# Side-chain changes in a minibinder against a SpoU-type methyltransferase domain

A binder at this site had to cover exposed leucine and aromatic side chains while also accommodating the lysine, arginine, histidine and glutamine residues around them. Burying nonpolar surface is generally favorable, but polar groups that lose their water need new partners. The target was a tRNA/rRNA methyltransferase SpoU type domain-containing protein from Myxococcia, and the binder was a 77-residue minibinder that met it with two helices.

Target sequence: MCFCSQNWLHLILDKPRIIANIAAIARLTTGLQISLHICGPLIFENNDKTKWRASLDYLQHTCIHFHQNIFRCLHVLEKKPWIIEIGSLSTIWESSFQIGDCLILGPEIGHISPQIMQKLSYRKLSIPQPGPIRSLNLAQCASIVTFEAIRQIYNSHTFLP

Starting binder sequence: QSKEELEELLKIIIQFFERFIRQNAKEVAEALEEAKKNGESKEEIEKVLKEDEKYLKQMYKLFKMLFEDILEELKKQ

Here is the predicted structure of the unmutated complex.
């Protein structure tokens, strides 16, 4: 259950490639009443109509926004985001997430643009991943980072008068 | 899926596309206003419009695919 307006946390997907991941993440963000931002250009692999159909009602919610590209998205939000990236020295556990924070997840295939990576070079966080797998699934990453942010914000909020 | 569920999915697709068009128009208008404010060239303004046209075509193709998929299922009902 979300205790804030739809602007209390923003999850940003840069160039997501797999509809099933978008659908799973949209279900997550709708259930938690956080904002989901899907940034183009969008080139979707294979039309799995069954997965797409099962998730369509989540795409209707006003908490889901489409942007031409990540630069447009970041301009609209105006808050300096965190990038969630494999191998960053700082982890999500070492962060201090606050209400209104923006979290960027990169594409399943390819990379976040070098311009964004350079601009945000000191705002990168990793999900600790000690096992031998190269990377976690995008929807799994979204769930993990979102709930860590919620944990931090909720604990901070429960001590306010 | 029932006929009623499929009809509801069509409504959802139409409403989502309508909201997309409104949000996109707002974002393009803001981008053009900022370009004018910064004194950007006619070529830069045309670039904004061309990128928007390409993006709209991509999104239209997606929504058309979803809409037609549901309509095909309704015809089987």
């Amino acid at each position: 259950m979300c205790f804030c307006s739809q602007n209390w946390l923003h999850l940003i997907l840069d160039k997501p490639r797999i509809i099933a991941n978008i659908a799973a993440i949209a279900r997550l963000t709708t259930g938690l009443q956080i904002s989901l931002h899907i940034c183009g250009p969008l080139i979707f692999e294979n039309n799995d109509k069954t997965k797409w159909r099962a998730s369509l009602d989540y795409l209707q919610h006003t908490c889901i926004h489409f942007h031409q590209n990540i630069f447009r998205c970041l301009h609209v939000l105006e808050k300096k985001p965190w990038i969630i990236e494999i191998g960053s020295l700082s982890t999500i556990w070492e962060s201090s997430f606050q209400i209104g924070d923006c979290l960027i997840l990169g594409p399943e295939i390819g990379h976040i643009s070098p311009q964004i990576m350079q601009k945000l070079s000191y705002r990168k966080l990793s999900i600790p991943q000690p096992g031998p797998i190269r990377s976690l699934n995008l929807a799994q990453c979204a769930s993990i980072v979102t709930f860590e942010a919620i944990r931090q914000i909720y604990n901070s909020h429960t001590f306010l008068p | 899926q029932s006929k009623e569920e499929l009809e509801e999915l069509l409504k959802i697709i139409i409403q989502f596309f309508e909201r997309f068009i409104r949000q996109n128009a707002k974002e393009v208008a803001e981008a053009l206003e900022e370009a004018k404010k910064n004194g950007e060239s006619k070529e830069e303004i045309e670039k904004v419009l061309k990128e928007d046209e390409k993006y709209l075509k991509q999104m239209y193709k997606l929504f058309k695919m979803l809409f037609e998929d549901i309509l095909e299922e309704l015809k089987k009902q």

All structures and outcomes described here were computed, and none was tested by experiment.

In the starting model, binder I13, F16 and F20 on helix 1 covered target L56, L59 and F66. On helix 2, binder L62 and L66 lay against target W52, while binder D69 formed salt bridges with target K49 and R53. Each variant was made from, and compared with, the best design up to that point, called the parent.

## 1. E30S

Binder E30, on helix 1, only grazed target V76. Its replacement by serine was predicted to boost binding, and the change was kept. S30 made similarly faint contact with target H75, so the contacts did not explain the gain.

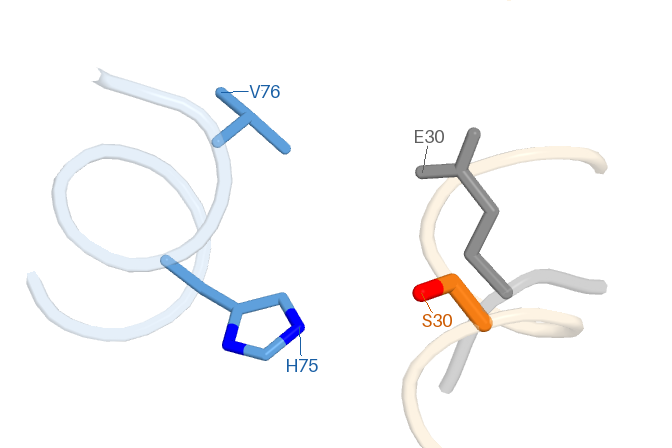
E30S beside target H75 and V76, with the old side chain in gray, the new one in orange and target residues in blue. Throughout, dashed lines are the polar contacts of just the one model drawn; only those that persist from model to model count as bonds in the text.

## 2. R19M

Binder R19, on helix 1, lay loosely along target L59 to T62 and I64. Methionine here was predicted to diminish binding, and the parent stood. M19 brushed only target I64, although binder Q23 and E27 gained hydrogen bonds to the target backbone. This partly polar stretch may have suited arginine better than a nonpolar chain.

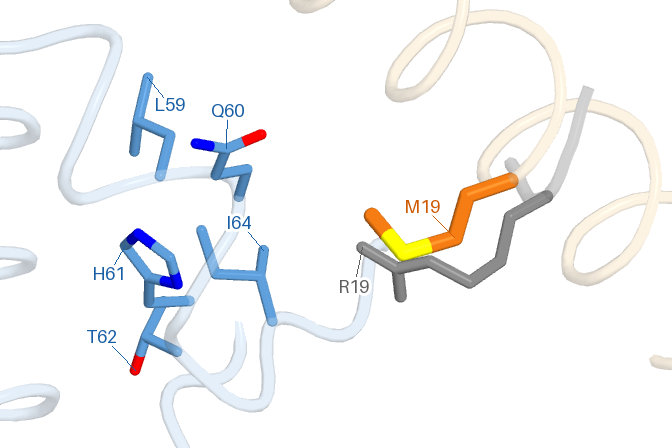
R19M near target L59, Q60, H61, T62 and I64.

## 3. F16G and E51Q

Binder F16 rested on target L59 and F66, while binder E51, on helix 2, skimmed target Q68. Changing them to glycine and glutamine was predicted to destabilize the complex, and neither change was kept. Q51 still skimmed Q68, but G16 had no lasting contact. Lost nonpolar burial and glycine's poor helix propensity were likely causes, though the changes were not separated.

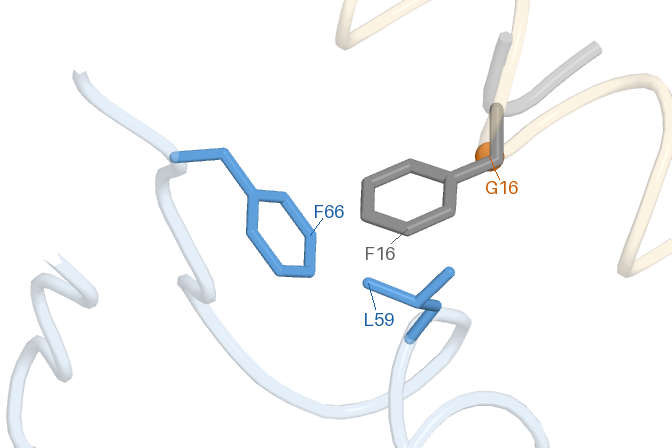
F16G with target L59 and F66.

## 4. R19Y

Tyrosine replaced binder R19, which lightly touched the target segment around H61. The variant was predicted to diminish binding and was set aside. Y19 made only glancing contact with target T62, I64 and H65, suggesting that the ring found no snug surface to compensate for losing arginine's charged tip.

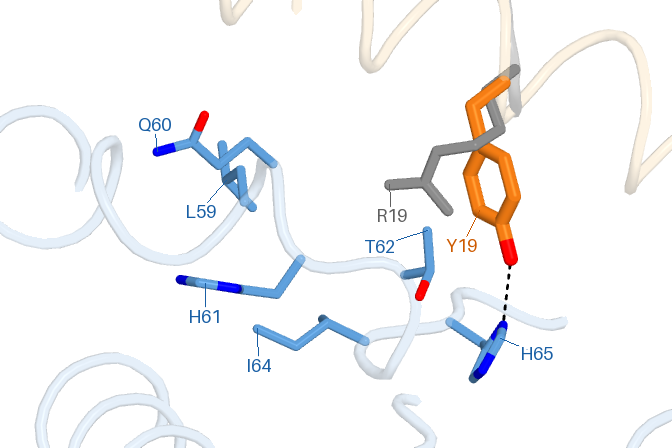
R19Y alongside target L59 to T62, I64 and H65.

## 5. I13V

Binder I13, which sat against target L56, was shortened to valine. Predicted binding was essentially unchanged, and isoleucine stayed. V13 still reached L56, so the extra carbon appeared dispensable.

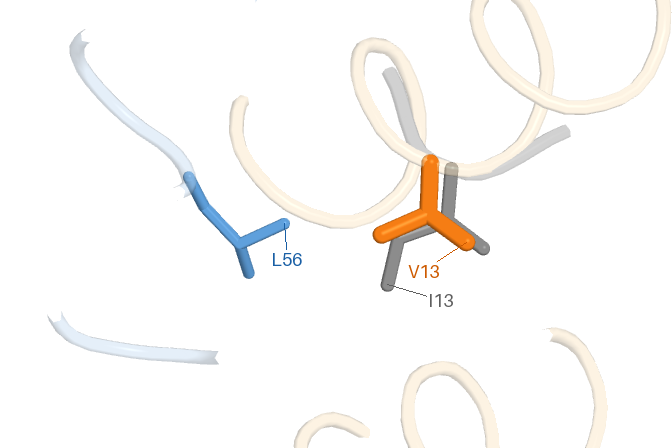
I13V next to target L56.

## 6. R19K and D52E

Lysine replaced binder R19, loosely placed near target H61, and glutamate replaced binder D52, a helix 2 residue hydrogen-bonded to target Q68. The pair was predicted to destabilize the complex severely and was dropped. No reliable binding arrangement emerged, so the loss could not be traced to particular contacts or to either change alone.

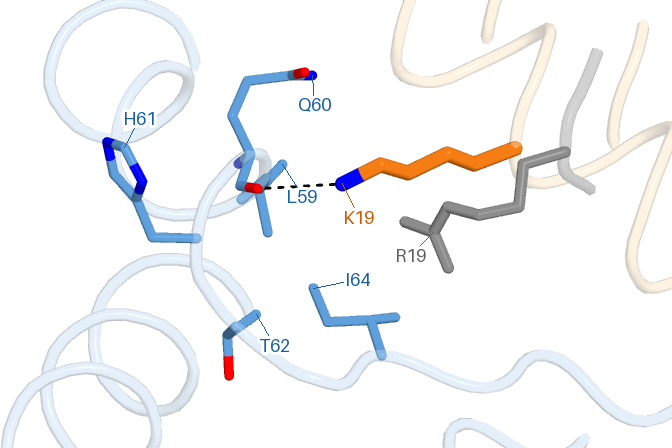
The R19K change, shown with target L59 to T62 and I64.

## 7. E34D

Binder E34, on helix 1, leaned on target H75. Aspartate left the predicted stability about the same and was not adopted. D34 formed a hydrogen bond with that histidine, apparently an even exchange for the earlier packing.

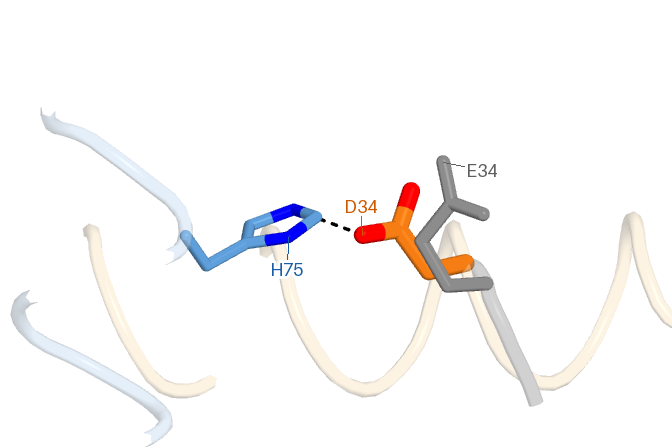
E34D beside target H75.

## 8. A31V and L62F

Binder A31, on helix 1 against target R72, became valine, and binder L62, on helix 2 against target W52, became phenylalanine. Together they were predicted to stabilize the complex, and both entered the parent. V31 lay against target H75, while F62 spanned target F44 and W52. The larger side chains probably buried more surface, but neither could be credited separately.

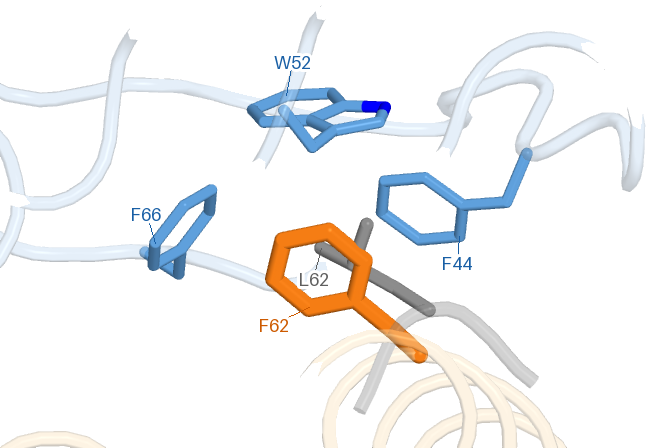
L62F among target F44, W52 and F66.

## 9. R19K

In the new parent, binder R19 donated a hydrogen bond to the backbone of target Q60 and rested on T62. Lysine alone was predicted to diminish binding, so arginine remained. K19 lost the hydrogen bond and merely grazed T62. Because the charge was preserved, arginine's reach and broad, hydrogen-bonding guanidinium group seemed to matter.

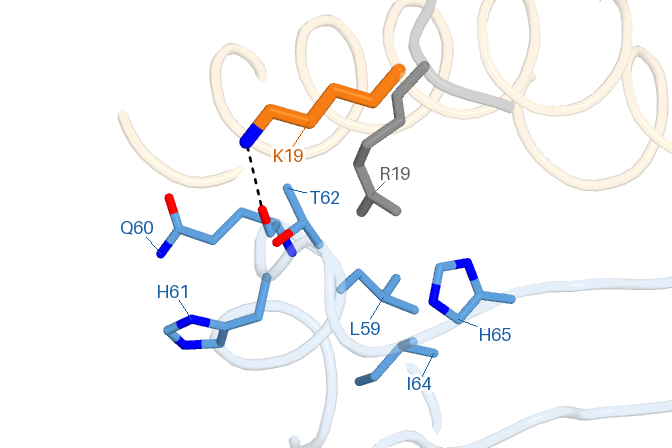
R19K near target Q60, T62 and neighboring residues.

## 10. F62M

Binder F62, which bridged target F44 and W52, was changed to methionine. The prediction showed little difference in binding, and the parent was retained. M62 contacted target W52 and F66, while binder V31 lost its packing against target H75. A flexible nonpolar chain could apparently cover this aromatic cluster about as well as a ring.

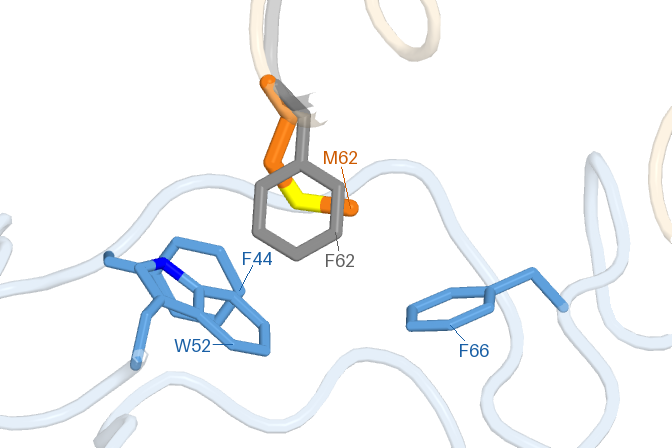
F62M with target F44, W52 and F66.

## 11. F16M

Methionine replaced binder F16, which covered target L59 and F66. The complex was predicted to be about as stable as before, and phenylalanine stayed. M16 lay on target L56 and L59. Taken with the glycine variant, this suggested that the position needed nonpolar bulk more than aromaticity.

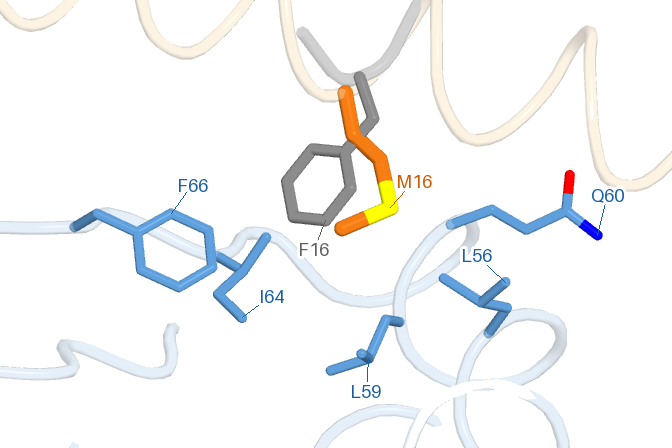
F16M amid target L56, L59, Q60, I64 and F66.

## 12. E27D

Binder E27, on helix 1, hydrogen-bonded to target H67 and lay against V76. Shortening it to aspartate was predicted to destabilize the complex, and the change was discarded. D27 kept only a faint contact with V76, probably because its carboxylate could no longer reach the histidine. The salt bridge from binder E73 to target R53 also disappeared.

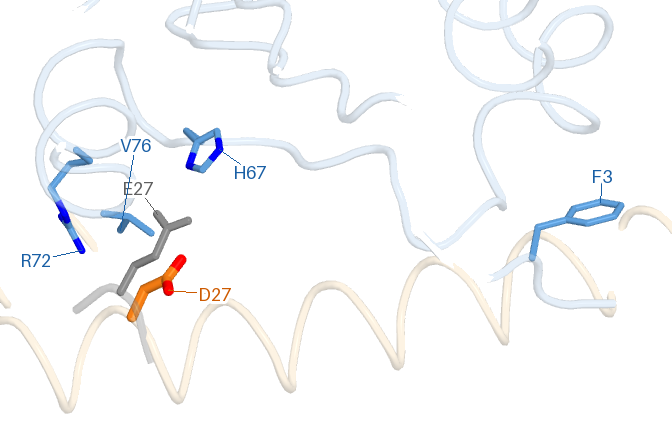
E27D with target F3, H67, R72 and V76.

## 13. E73D

Binder E73, on helix 2, lay along target R53 and formed a salt bridge with it. Aspartate was predicted to boost binding and was carried forward. D73 kept the salt bridge without the packing. Elsewhere, binder Q1, F16 and L66 gained contacts with target R53, L56 and K49, respectively, while binder L9 left L56. The shorter acid may have held the ion pair at less cost in flexibility.

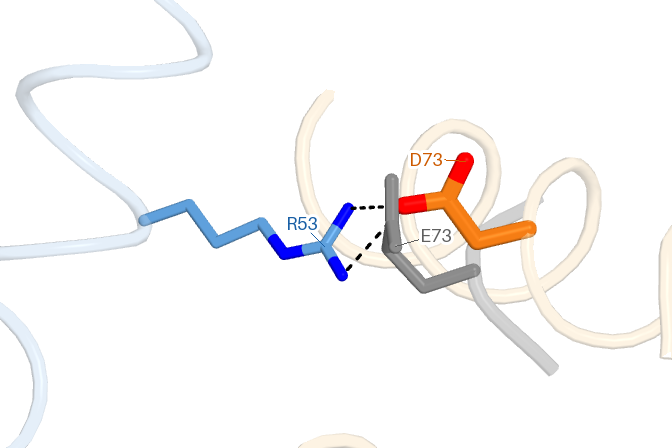
E73D next to target R53.

## 14. Y55E

Binder Y55, on helix 2, rested against target H67 and Q68. Glutamate in its place was predicted to diminish binding sharply, and tyrosine was retained. E55 hydrogen-bonded to target Q68 and N69, but the binder shifted and its R19 lost hold of target Q60 and T62. The ring's broad face probably helped seat the binder in a way that the new hydrogen bonds could not.

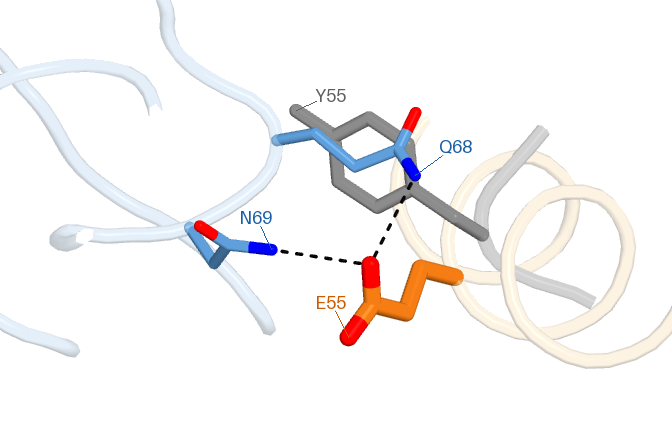
Y55E with target Q68 and N69, the old binder superimposed on the new pose.

## 15. D73G

Binder D73, paired with target R53, was changed to glycine. This was predicted to destabilize the complex greatly, so the parent stood. G73 made no persistent contact, and binder R19 lost its contacts with target Q60 and T62. Removal of the salt bridge was the likely cause, perhaps compounded by a looser helix end.

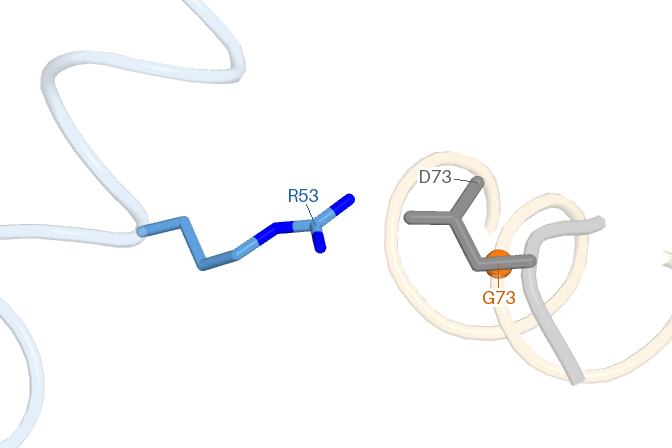
D73G beside target R53.

## 16. R19K

Binder R19 now hydrogen-bonded to the backbone of target Q60 and H61 and lay on T62. In this parent too, lysine was predicted to diminish binding and was rejected. K19 had no steady partner, supporting the inference that charge alone could not replace arginine's grip on the backbone.

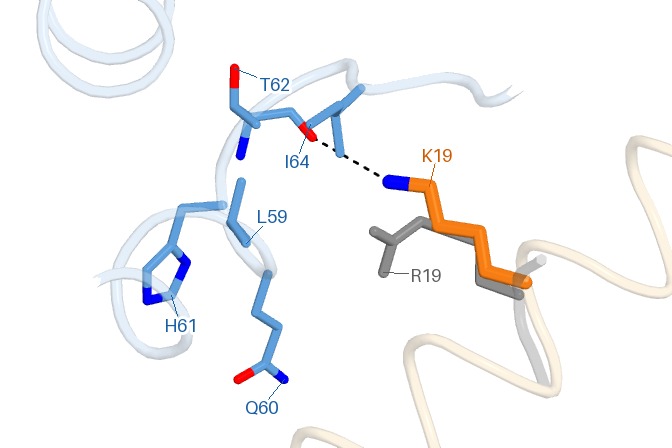
R19K alongside target L59, Q60, H61, T62 and I64.

## 17. Q23E and L66I

Binder Q23, on helix 1 and just brushing target H65, became glutamate, while binder L66, nestled against target K49, W52 and R53, became isoleucine. Predicted binding hardly moved, and neither change was adopted. E23 gained a hydrogen bond to H65, whereas I66 retained only W52. The effects may have cancelled, or both may have been small.

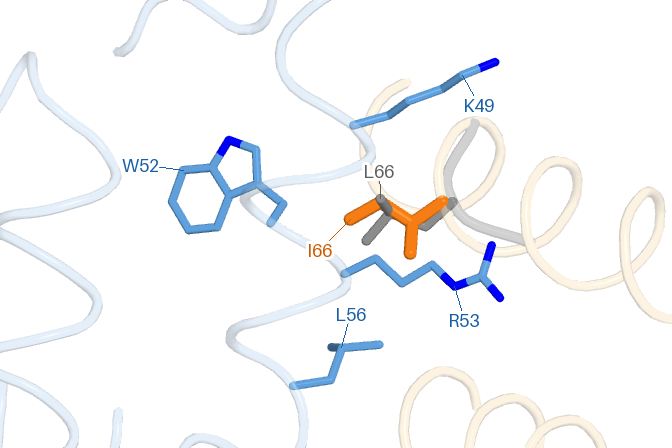
L66I among target K49, W52, R53 and L56.

## 18. D52H

Binder D52 made only light contact with target Q68 in this parent. Histidine was predicted to destabilize the complex markedly, and aspartate remained. H52 hydrogen-bonded to Q68, but binder E27 lost its bond to target H67, and binder F16 and R19 lost packing on target L56 and T62. The added bulk or lost negative charge may have disturbed the wider interface.

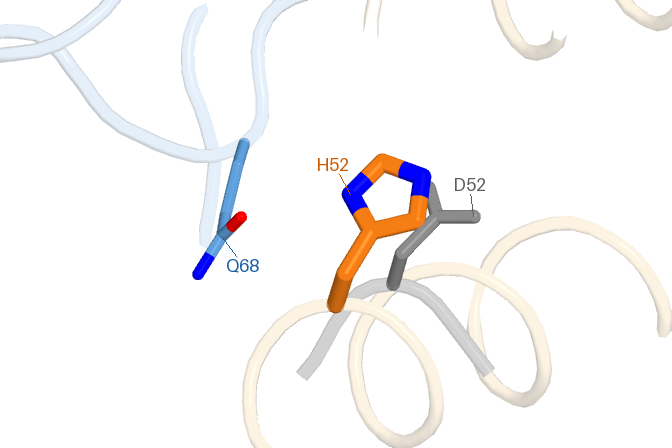
D52H next to target Q68.

## 19. R19K and A29L

Lysine replaced binder R19, which held the backbone of target Q60 and H61, and leucine replaced binder A29, a helix 1 residue without a steady target contact. The combination was predicted to diminish binding and was not kept. K19 only skimmed target T62 and I64, and L29 found no partner. Given the lysine-only variants, the loss of arginine was the likelier cause.

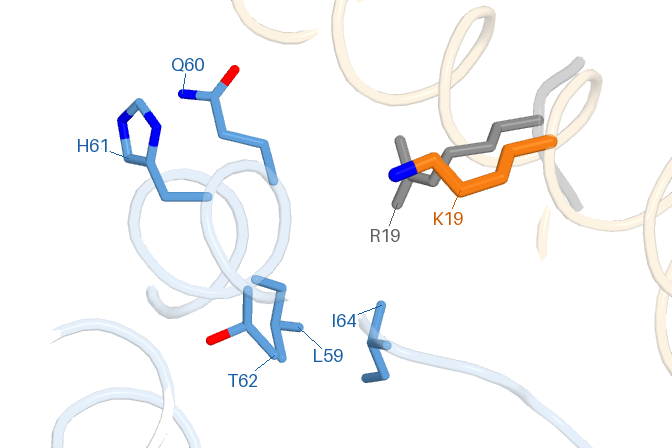
R19K with target L59 to T62 and I64.

## The final design and what the site favored

The best design was variant 13, which carried E30S, A31V, L62F and E73D. Together these changes were predicted to boost binding greatly over the start, and the interface was modelled with confidence.

Final binder sequence: QSKEELEELLKIIIQFFERFIRQNAKEVASVLEEAKKNGESKEEIEKVLKEDEKYLKQMYKFFKMLFEDILEDLKKQ

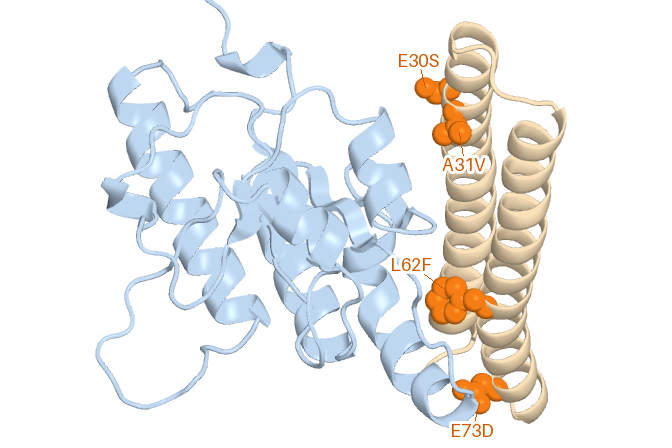
The final complex, with the target in pale blue, the binder in pale orange and side chains that differ from the start as orange spheres.

The predictions favored a nonpolar center. Binder I13, F16 and F20 covered target L56, L59 and F66, while binder M59, F62 and L66 met the aromatic cluster of target F44, W52 and F66. Exact shape was negotiable here, since valine at binder position 13 and methionine at 16 or 62 were tolerated.

The surrounding positions were more selective. The models favored arginine at binder position 19 for the backbone of target Q60 and H61, glutamate at 27 to reach target H67, and tyrosine at 55 against target H67 and Q68. Acids at binder positions 69 and 73 complemented target K49 and R53, with aspartate preferred at 73. Near target H75, binder S30 was favored, as was V31 when introduced with F62.

The predictions argued against glycine at contact positions, against replacing binder R19 even with lysine, and against shortening binder E27. Both variants with a larger residue at binder position 52 also fared very poorly, although one carried a second change. A new hydrogen bond to target Q68 did not rescue predicted binding when established contacts elsewhere were lost.